A tryptophan on one of the target's helices is the most distinctive residue of this site, and it shares the surface with other aromatic rings and several acidic side chains. The target is adenylosuccinate lyase, and the binder is a 119-residue nanobody. Every structure and outcome here comes from computer prediction, and none has been confirmed by experiment.

Target sequence: MTKEELHIALNSGRLSKVKIDLLVAKLKTRPDVIQPLLTAIFEQDKNNEFNASWVFDHLMREKLHFLIPHVSYFIRGTSTLTSESCMRPMAHTCQLLTEAYFKEAQPAFTDRVKVKELEPLVSICFDWLIGTHKAATKVFAMTSLYYLGKGFPWIHPELKQYLENTFSEGTPGYKNRAGKLLELLKKKTNF

Starting nanobody: QVQLVESGGGLVQAGGSLRLSCGASGTISSFFRVGWYRQASGKQRELVASIYRRGRTLYADSVKGRFTISRDNAKNTVYLQMNSLKPEDTAVYYCKALEGGPYNYYLYWGQGTQVTVSS

Modelled complex:
Amino acid sequence: MTKEELHIALNSGRLSKVKIDLLVAKLKTRPDVIQPLLTAIFEQDKNNEFNASWVFDHLMREKLHFLIPHVSYFIRGTSTLTSESCMRPMAHTCQLLTEAYFKEAQPAFTDRVKVKELEPLVSICFDWLIGTHKAATKVFAMTSLYYLGKGFPWIHPELKQYLENTFSEGTPGYKNRAGKLLELLKKKTNF
Amino acid sequence: QVQLVESGGGLVQAGGSLRLSCGASGTISSFFRVGWYRQASGKQRELVASIYRRGRTLYADSVKGRFTISRDNAKNTVYLQMNSLKPEDTAVYYCKALEGGPYNYYLYWGQGTQVTVSS
Repeated sequence: MTKEELHIALNSGRLSKVKIDLLVAKLKTRPDVIQPLLTAIFEQDKNNEFNASWVFDHLMREKLHFLIPHVSYFIRGTSTLTSESCMRPMAHTCQLLTEAYFKEAQPAFTDRVKVKELEPLVSICFDWLIGTHKAATKVFAMTSLYYLGKGFPWIHPELKQYLENTFSEGTPGYKNRAGKLLELLKKKTNF
Repeated sequence: QVQLVESGGGLVQAGGSLRLSCGASGTISSFFRVGWYRQASGKQRELVASIYRRGRTLYADSVKGRFTISRDNAKNTVYLQMNSLKPEDTAVYYCKALEGGPYNYYLYWGQGTQVTVSS
């Protein structure tokens, strides 16, 4: 599949899950498509932004290392998003990235990405958690913040306090993830 | 270094109102969070209300609907408007600010202001 064929496919109206899965299967050997996909998402063009973010999300679930050369671009563009449909898949990639970096400490990431490059994710994820967003976006954000707290220790006390104070108002999905994180935060922090 | 100074405490009858002020020597809009805490005699310090940089507010259940936190960036001040005061609101009230950075953070506490609610 050429980059022009990909552009045409992304602009062909809302794609079905079957068509998204077929595109992702073709792109699993194509690290060169990460830049065009991110650009399509961050331009926030209503003709293709949904398809691009869905393809990107599914590709990142299997080929996260394709993101490594583009981490700064990913983070910078993600900070500009206004569409909730794009925020959710980008928040999921934030979780995958912070897990690979801090939970698993995968050498492919830690050797090529400096902790400082991840710093802007802290503000992005807190804004998602604290703001008016869908539960899935908040779940991805709070999980990302937990792992970011391994590199930025001030996060853990703030995350713990916020989750404690907002637990009772949360949806079931929010409560499920917040409860698990609060268990982890009790073991690690007293201040 | 940022200094926080609380004011507006005092003695008030139950059902009355007070407005607490937290003045900051630093730029208050740059803080990630500013919060009011209180500590009654013999009790642990508890969060009363918070305001985040982006304007989100949080309240303890015991004060929801009675207390309002607000921020005035031009005056570099955070307020706690306390209405329908009850004797159980009697405490020392503290202002706390968090100035978060990428690799460090700074916590600033005020010295506190006494609020006493008589029955």

Numbering runs sequentially along each chain, without an antibody scheme. Below, residues numbered 115 or higher are the target's, and lower numbers are the nanobody's.

At the start, CDR3 lies across the target's Trp154, Lys116 and Glu119. In CDR1, Phe32 rests against Phe126 and Ile130, while Arg33 forms a salt bridge with Glu158. CDR2 reaches from Asp127 and Ile130 to Tyr162 and Thr166, and framework residues Tyr37 and Leu47 meet Gln161. Each variant is compared with the reference, the best design up to that point.

What happens when Gly100 in CDR3 is swapped to Val? The modelled interaction gets much stronger, and this variant becomes the reference. Glycine makes no lasting contact, whereas valine settles against the target's Ser123 and Trp154. A small hydrophobic group probably fills empty space beside the indole ring, and it may also stiffen the loop. Nearby, Pro102 picks up Pro120, although Arg56 loses a hydrogen bond to the Ile130 backbone.

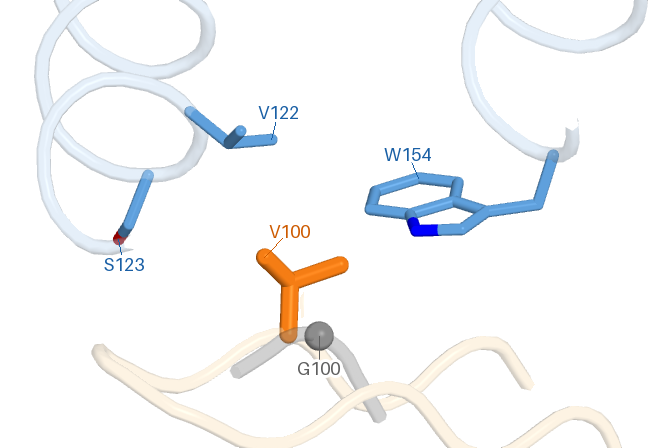
Gly100 to Val near Val122, Ser123 and Trp154, with the old binder laid onto the new pose, the old residue in gray, the new in orange and the target's residues in blue. In every panel, a dashed line is a polar contact in that particular model; the description keeps to bonds found in a majority of the models.

How does the nanobody fare with Arg54 to Thr in CDR2 and Gly101 to Asn in CDR3? The modelled interaction weakens sharply. Arg54 forms a salt bridge with the target's Asp127 and leans on Ile130; short, neutral threonine keeps only a simple contact with Asp127. Asn101 merely grazes Glu119, and Val100 loses Ser123. The missing charge pair is a plausible cause, though the swaps are not separated.

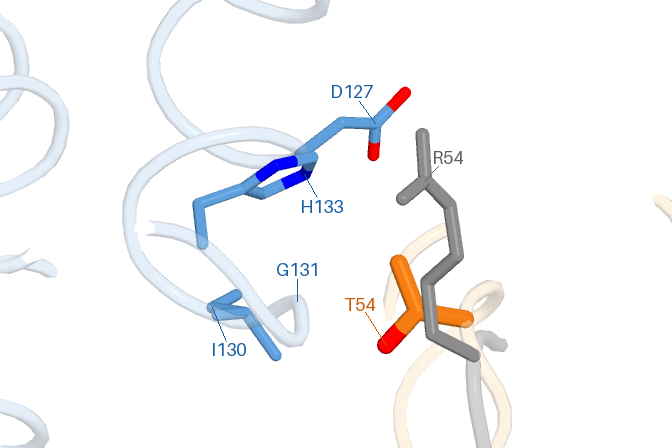
Arg54 to Thr, with the target's Asp127, Ile130, Gly131 and His133.

What follows from Tyr52 to Thr in CDR2, together with Tyr103 to Val in CDR3? The predicted interaction is far weaker, and the complex can no longer be placed reliably. In the reference, Tyr52 lies against the target's Ile130 and Tyr162, and Tyr103 against Lys116 and Pro120. Smaller, branched side chains may fail to span those gaps, but either swap could be responsible.

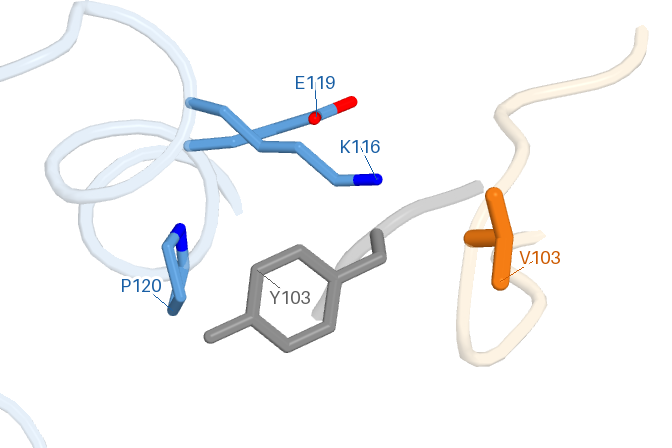
Tyr103 to Val near Lys116, Glu119 and Pro120, with the variant laid onto the earlier design's pose.

And if Phe32 goes to Trp in CDR1 while Tyr52 goes to Pro? The modelled interaction again becomes much weaker, with no trustworthy arrangement to inspect. Phe32 normally sits among the target's Phe126, Ile130 and Glu158, where tryptophan might be too bulky. Proline removes the ring that meets Tyr162 and could distort CDR2. Both explanations remain conjecture.

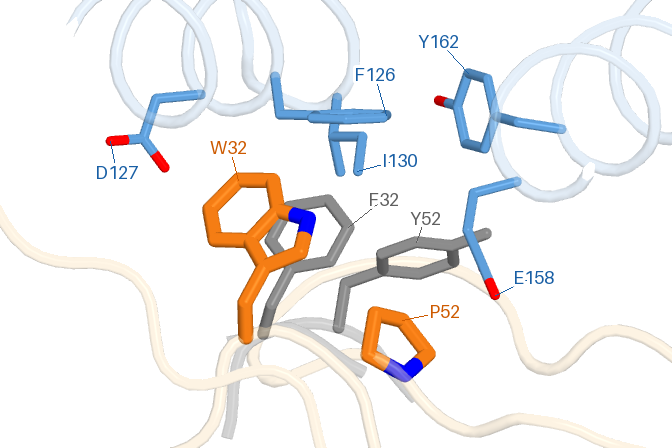
Phe32 to Trp and Tyr52 to Pro, with the target's Phe126, Asp127, Ile130, Glu158 and Tyr162.

What comes of Arg33 to His in CDR1 with Leu98 to Ile in CDR3? The variant has a weaker modelled interaction. Histidine, shorter and mostly neutral, offers the target's Glu158 a hydrogen bond in place of a salt bridge. Ile98 keeps leucine's contact with Glu158 and also touches Trp154. The nanobody's Lys96 now pairs with Glu158, but Phe32 loses touch with it, so the rearrangement may be an incomplete substitute for arginine.

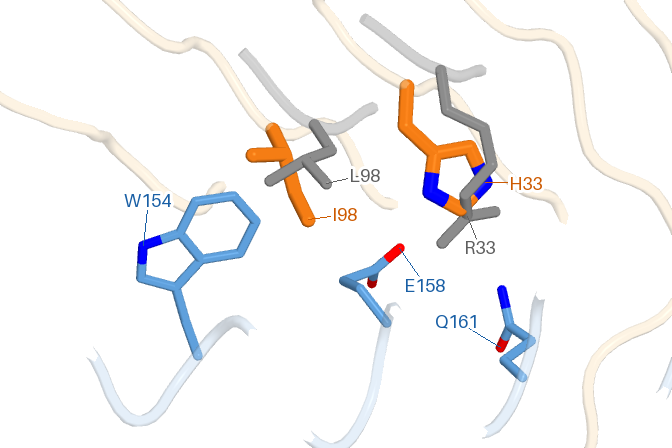
Leu98 to Ile and Arg33 to His, beside the target's Trp154, Glu158 and Gln161.

How do two lysines behave, Arg33 to Lys and Tyr103 to Lys? The modelled interaction falls off steeply, and the prediction settles on no dependable pose. Lysine keeps the charge at 33 but lacks arginine's broad, forked tip for engaging the target's Glu158. At 103 it puts a positive charge where a ring lay against Lys116. Either change could do the damage.

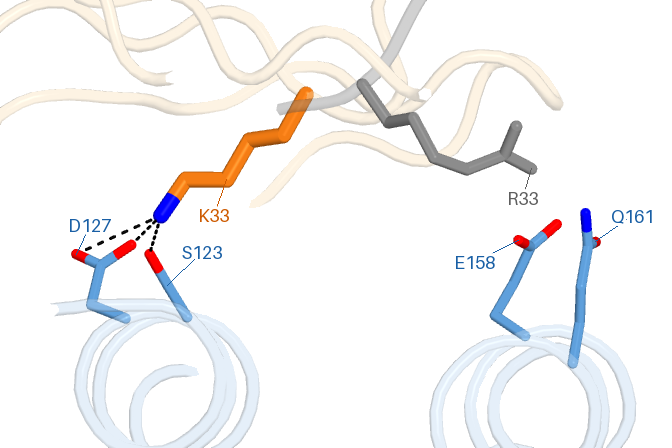
Arg33 to Lys, with the target's Ser123, Asp127, Glu158 and Gln161.

What does Phe32 to Tyr do on its own? It makes the modelled interaction much weaker and leaves the nanobody's placement uncertain. Here the cause is a single added hydroxyl. The space by the target's Phe126 and Ile130 probably has no room for it, or no partner to repay the cost of burying a polar group.

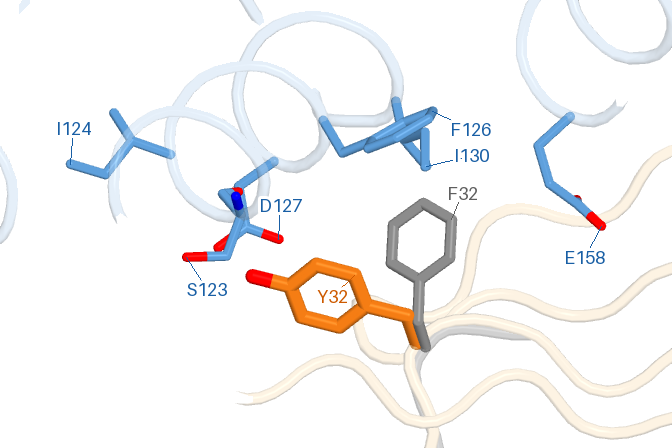
Phe32 to Tyr among the target's Ser123, Ile124, Phe126, Asp127, Ile130 and Glu158.

What is the effect of Arg53 to Tyr in CDR2 plus Gly101 to Arg? The modelled interaction gets stronger, and both swaps enter the reference. Arg53 had a hydrogen bond to the target's Ser123 and a salt bridge to Asp127. Tyrosine instead rests against Asp127 and hydrogen-bonds to both its side chain and its backbone, while Arg54 still supplies a positive charge. Arg101 only brushes Glu119. Phe32 also shifts from Ile130 to Trp154, and Tyr103 gains a backbone hydrogen bond to Glu119. The close fit of Tyr53 looks the likelier explanation, but it is not tested alone.

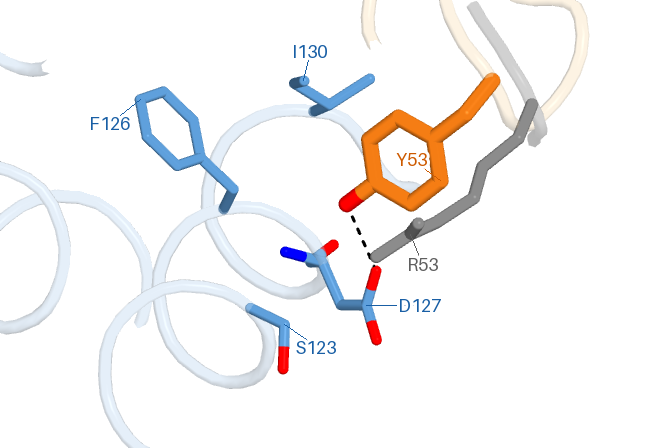
Arg53 to Tyr, with the target's Ser123, Phe126, Asp127 and Ile130.

Where do Arg33 to Tyr and Leu98 to Ala lead? They give a far weaker modelled interaction. Tyr33 touches and hydrogen-bonds to the target's Glu158 but cannot form a salt bridge. Alanine loses leucine's contacts with Trp154 and Glu158, and Phe32 also lets go of Trp154. Charge pairing and hydrophobic cover vanish together, and both may count.

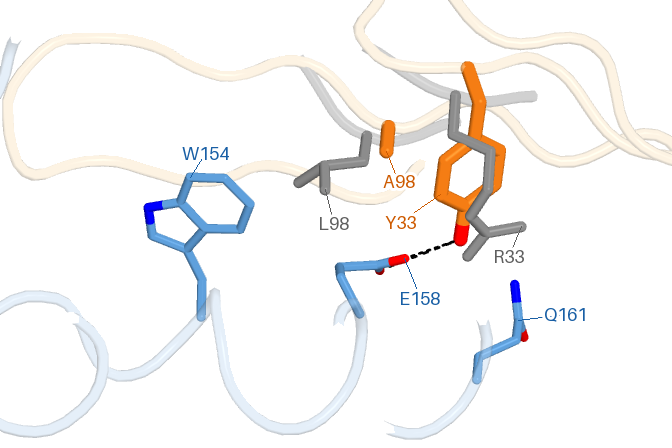
Arg33 to Tyr and Leu98 to Ala, near the target's Trp154, Glu158 and Gln161.

What about Tyr103 to Phe and Leu107 to Tyr, both in CDR3? The modelled interaction stays about level, so the reference stands. Phe103 keeps the target's Lys116 and reaches Val115 and Phe152, but gives up Glu119, including the backbone hydrogen bond. Tyr107 hydrogen-bonds to Glu158, where leucine had no stable contact. Gains and losses may cancel.

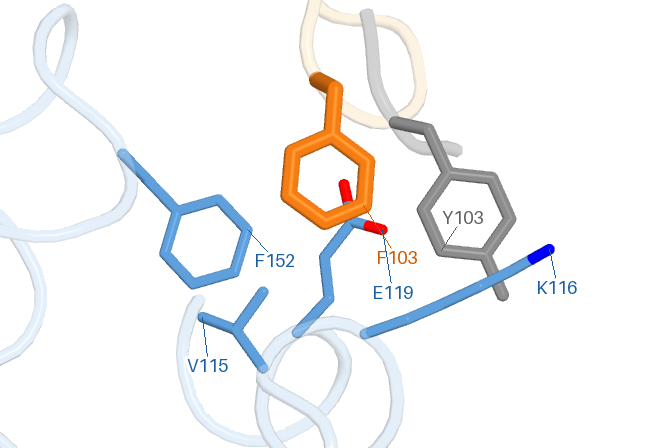
Tyr103 to Phe, with the target's Val115, Lys116, Glu119 and Phe152.

How does the interface respond to Tyr59 to Arg in CDR2? The modelled interaction is essentially unchanged, and the swap is not kept. Tyrosine has no regular partner here, and arginine just skims the target's Asn165, suggesting a position outside the working interface. Arg56 gains a salt bridge to Glu169 without evident benefit.

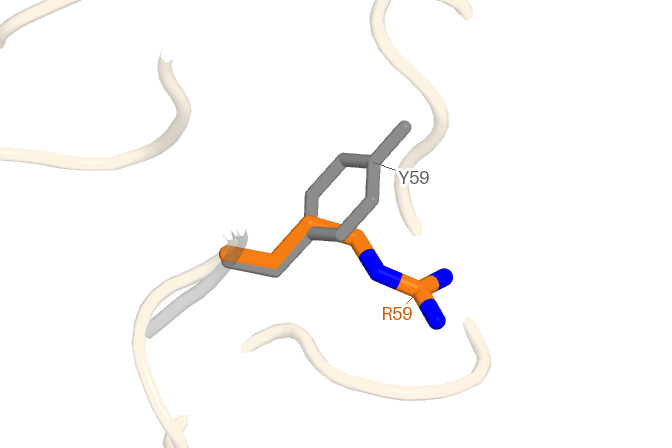
Tyr59 to Arg, with no target residue close enough to be drawn.

What results from Val100 to Ser? The modelled interaction weakens. Serine still touches the target's Trp154, and Arg56 again pairs with Glu169, so the contacts alone do not explain the loss. Presumably a small hydroxyl group covers the indole less effectively than valine's methyl groups.

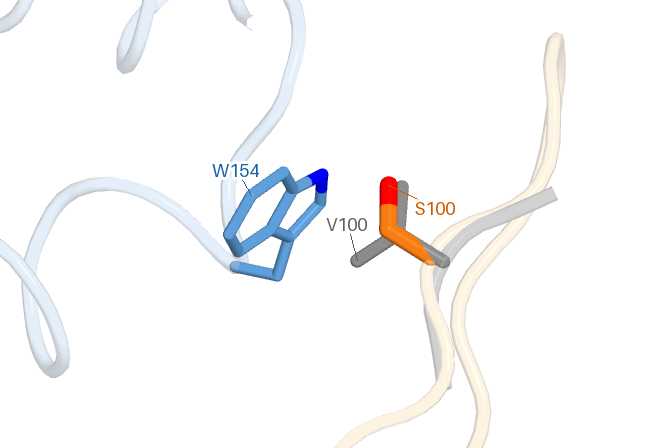
Val100 to Ser beside the target's Trp154.

What if Tyr103 goes to Met, with Leu107 to Tyr? The modelled interaction grows stronger, and this pair is carried forward. Met103 keeps the target's Lys116 and Glu119, preserves the backbone hydrogen bond to Glu119, and adds Phe152. Tyr107 again hydrogen-bonds to Glu158. Since the earlier Phe103 variant also carried Tyr107, methionine appears to outdo phenylalanine here, perhaps because its flexible chain reaches Phe152 without pulling away from Glu119. What Tyr107 contributes alone is unknown.

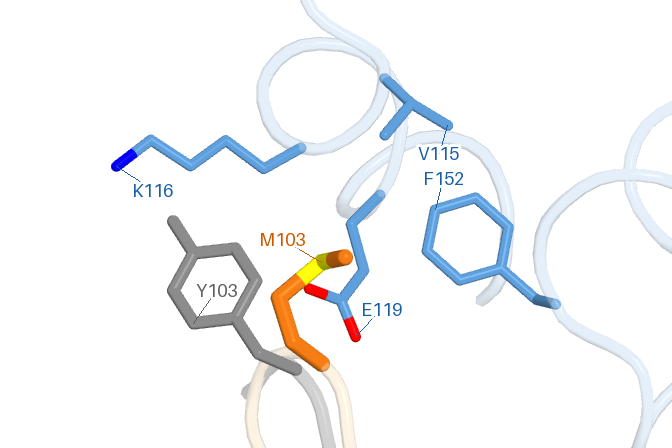
Tyr103 to Met, with the target's Val115, Lys116, Glu119 and Phe152.

How do Tyr52 to Asn and Met103 to Ile turn out? A much weaker modelled interaction results, with no credible docking position. Asparagine is a small, polar replacement for the ring against the target's Ile130 and Tyr162. Isoleucine is hydrophobic but branches early and may lack methionine's reach toward Phe152. The blame cannot be divided.

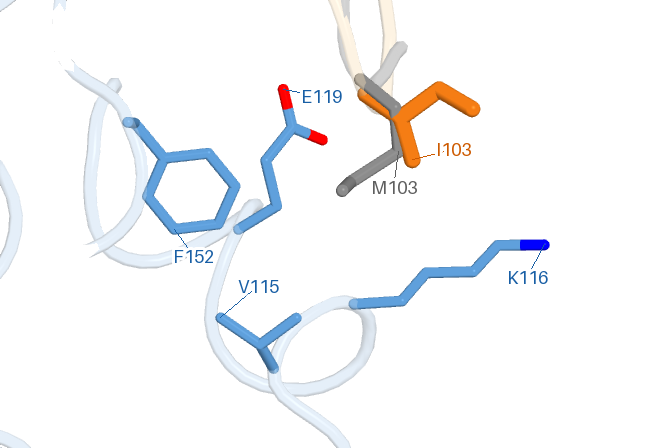
Met103 to Ile, with the target's Val115, Lys116, Glu119 and Phe152.

What happens with Arg56 to Asn in CDR2 and Val100 to Ala? The modelled interaction comes out weaker. Arg56 hydrogen-bonds to the target's Tyr162 and the Ile130 backbone, despite lying near the similarly charged Lys138. Asparagine relieves that repulsion but loses those bonds, merely resting on Ile130. Alanine still meets Trp154 with less surface to offer, and Leu58 loses Thr166. Both shortened side chains may contribute.

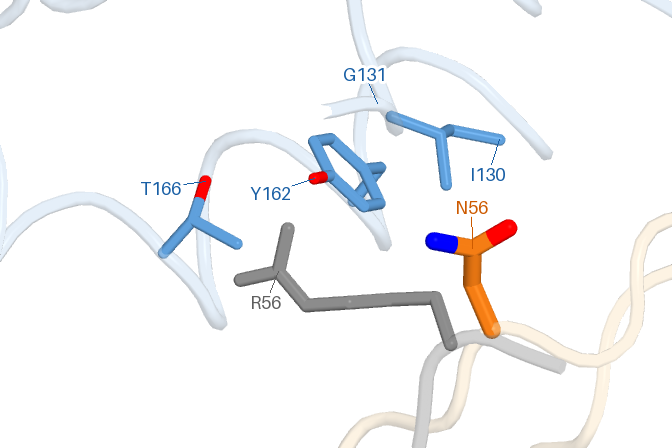
Arg56 to Asn, with the target's Ile130, Gly131, Tyr162 and Thr166.

And with Arg56 to Ser and Val100 to Glu? The modelled interaction is greatly weakened. Serine hardly reaches the target's Ile130 and makes none of arginine's hydrogen bonds. Glu100 stays against Trp154 but brings a negative charge close to Glu119. That repulsion plausibly compounds the loss in CDR2.

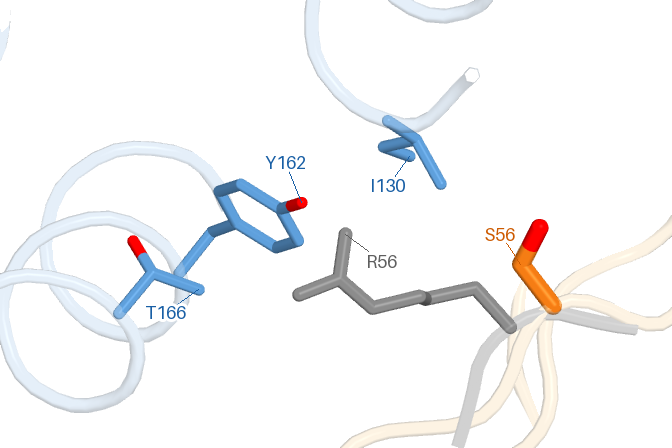
Arg56 to Ser, with the target's Ile130, Tyr162 and Thr166.

What do Leu98 to Asp and Tyr107 to Ile bring about? The modelled interaction gets far weaker, and the nanobody adopts a different pose. Both positions previously met the target's Glu158, with Leu98 also covering Trp154. Now Asp98 sits against Ile130, and Ile107 lightly touches Gly131. An acid facing Glu158, combined with the lost tyrosine hydrogen bond, probably makes the original arrangement unfavorable.

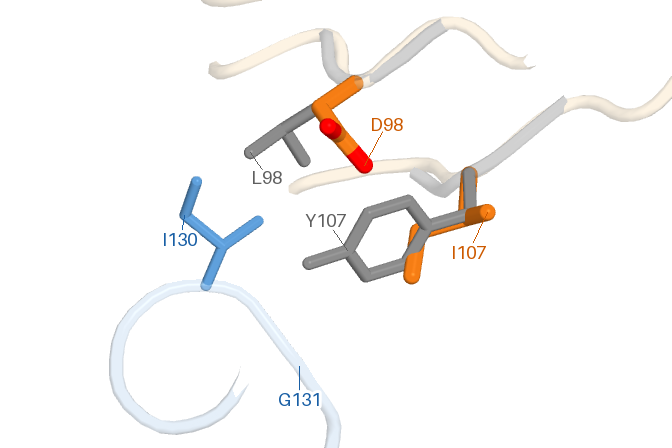
Leu98 to Asp and Tyr107 to Ile near the target's Ile130 and Gly131, with the old binder laid onto the new pose.

What changes when Arg101 goes to Leu? The modelled interaction holds roughly steady, and arginine stays. Either side chain only grazes the target's Glu119, and the slight loosening of Arg54 against Asp127 carries no apparent cost. The charge at 101 therefore seems dispensable, which supports Tyr53 as the source of their earlier joint gain without proving it.

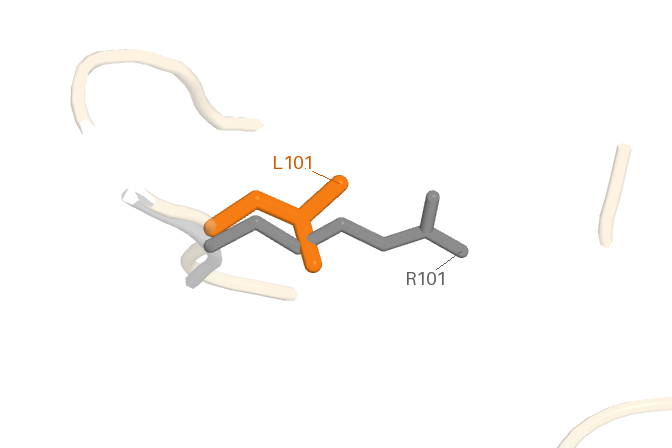
Arg101 to Leu, with no target residue near enough to be drawn.

The best design overall carries Arg53 to Tyr, Gly100 to Val, Gly101 to Arg, Tyr103 to Met and Leu107 to Tyr. Its interface is predicted with confidence, and its modelled interaction is much stronger than that of the starting nanobody.

Final sequence: QVQLVESGGGLVQAGGSLRLSCGASGTISSFFRVGWYRQASGKQRELVASIYYRGRTLYADSVKGRFTISRDNAKNTVYLQMNSLKPEDTAVYYCKALEVRPMNYYYYWGQGTQVTVSS

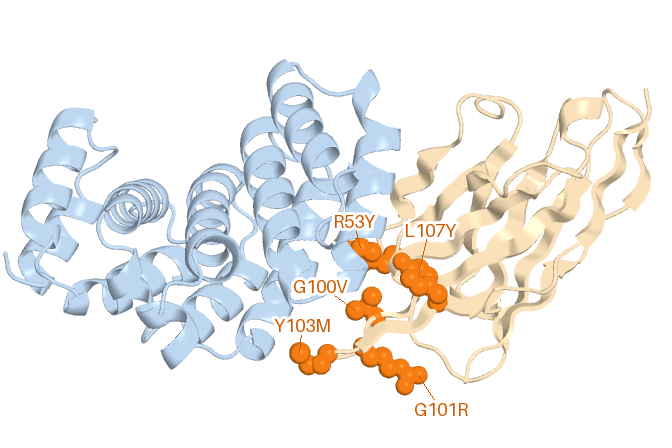
The whole final complex, with the target in pale blue, the binder in pale orange and the side chains that differ from the start as orange spheres.

For this target, the predictions favor hydrophobic cover around Trp154, with polar partners for the neighboring acids. The clearest evidence, from single swaps, supports valine at nanobody position 100 and phenylalanine at 32, against Phe126. Paired swaps point to leucine at 98 beside Trp154, a tyrosine ring at 52 against Ile130 and Tyr162, and flexible methionine at 103 between Glu119 and Phe152. They also favor Arg33 for Glu158, with possible help from Tyr107, along with Tyr53 and Arg54 for Asp127, and Arg56 for its reach to Tyr162 and the Ile130 backbone. Positions 59 and 101 appear more permissive. The predictions argue against a hydroxyl at 32 or 100 and, less directly, against acids at 98 or 100, lysine at 103, and shorter side chains at 33, 52, 54 or 56.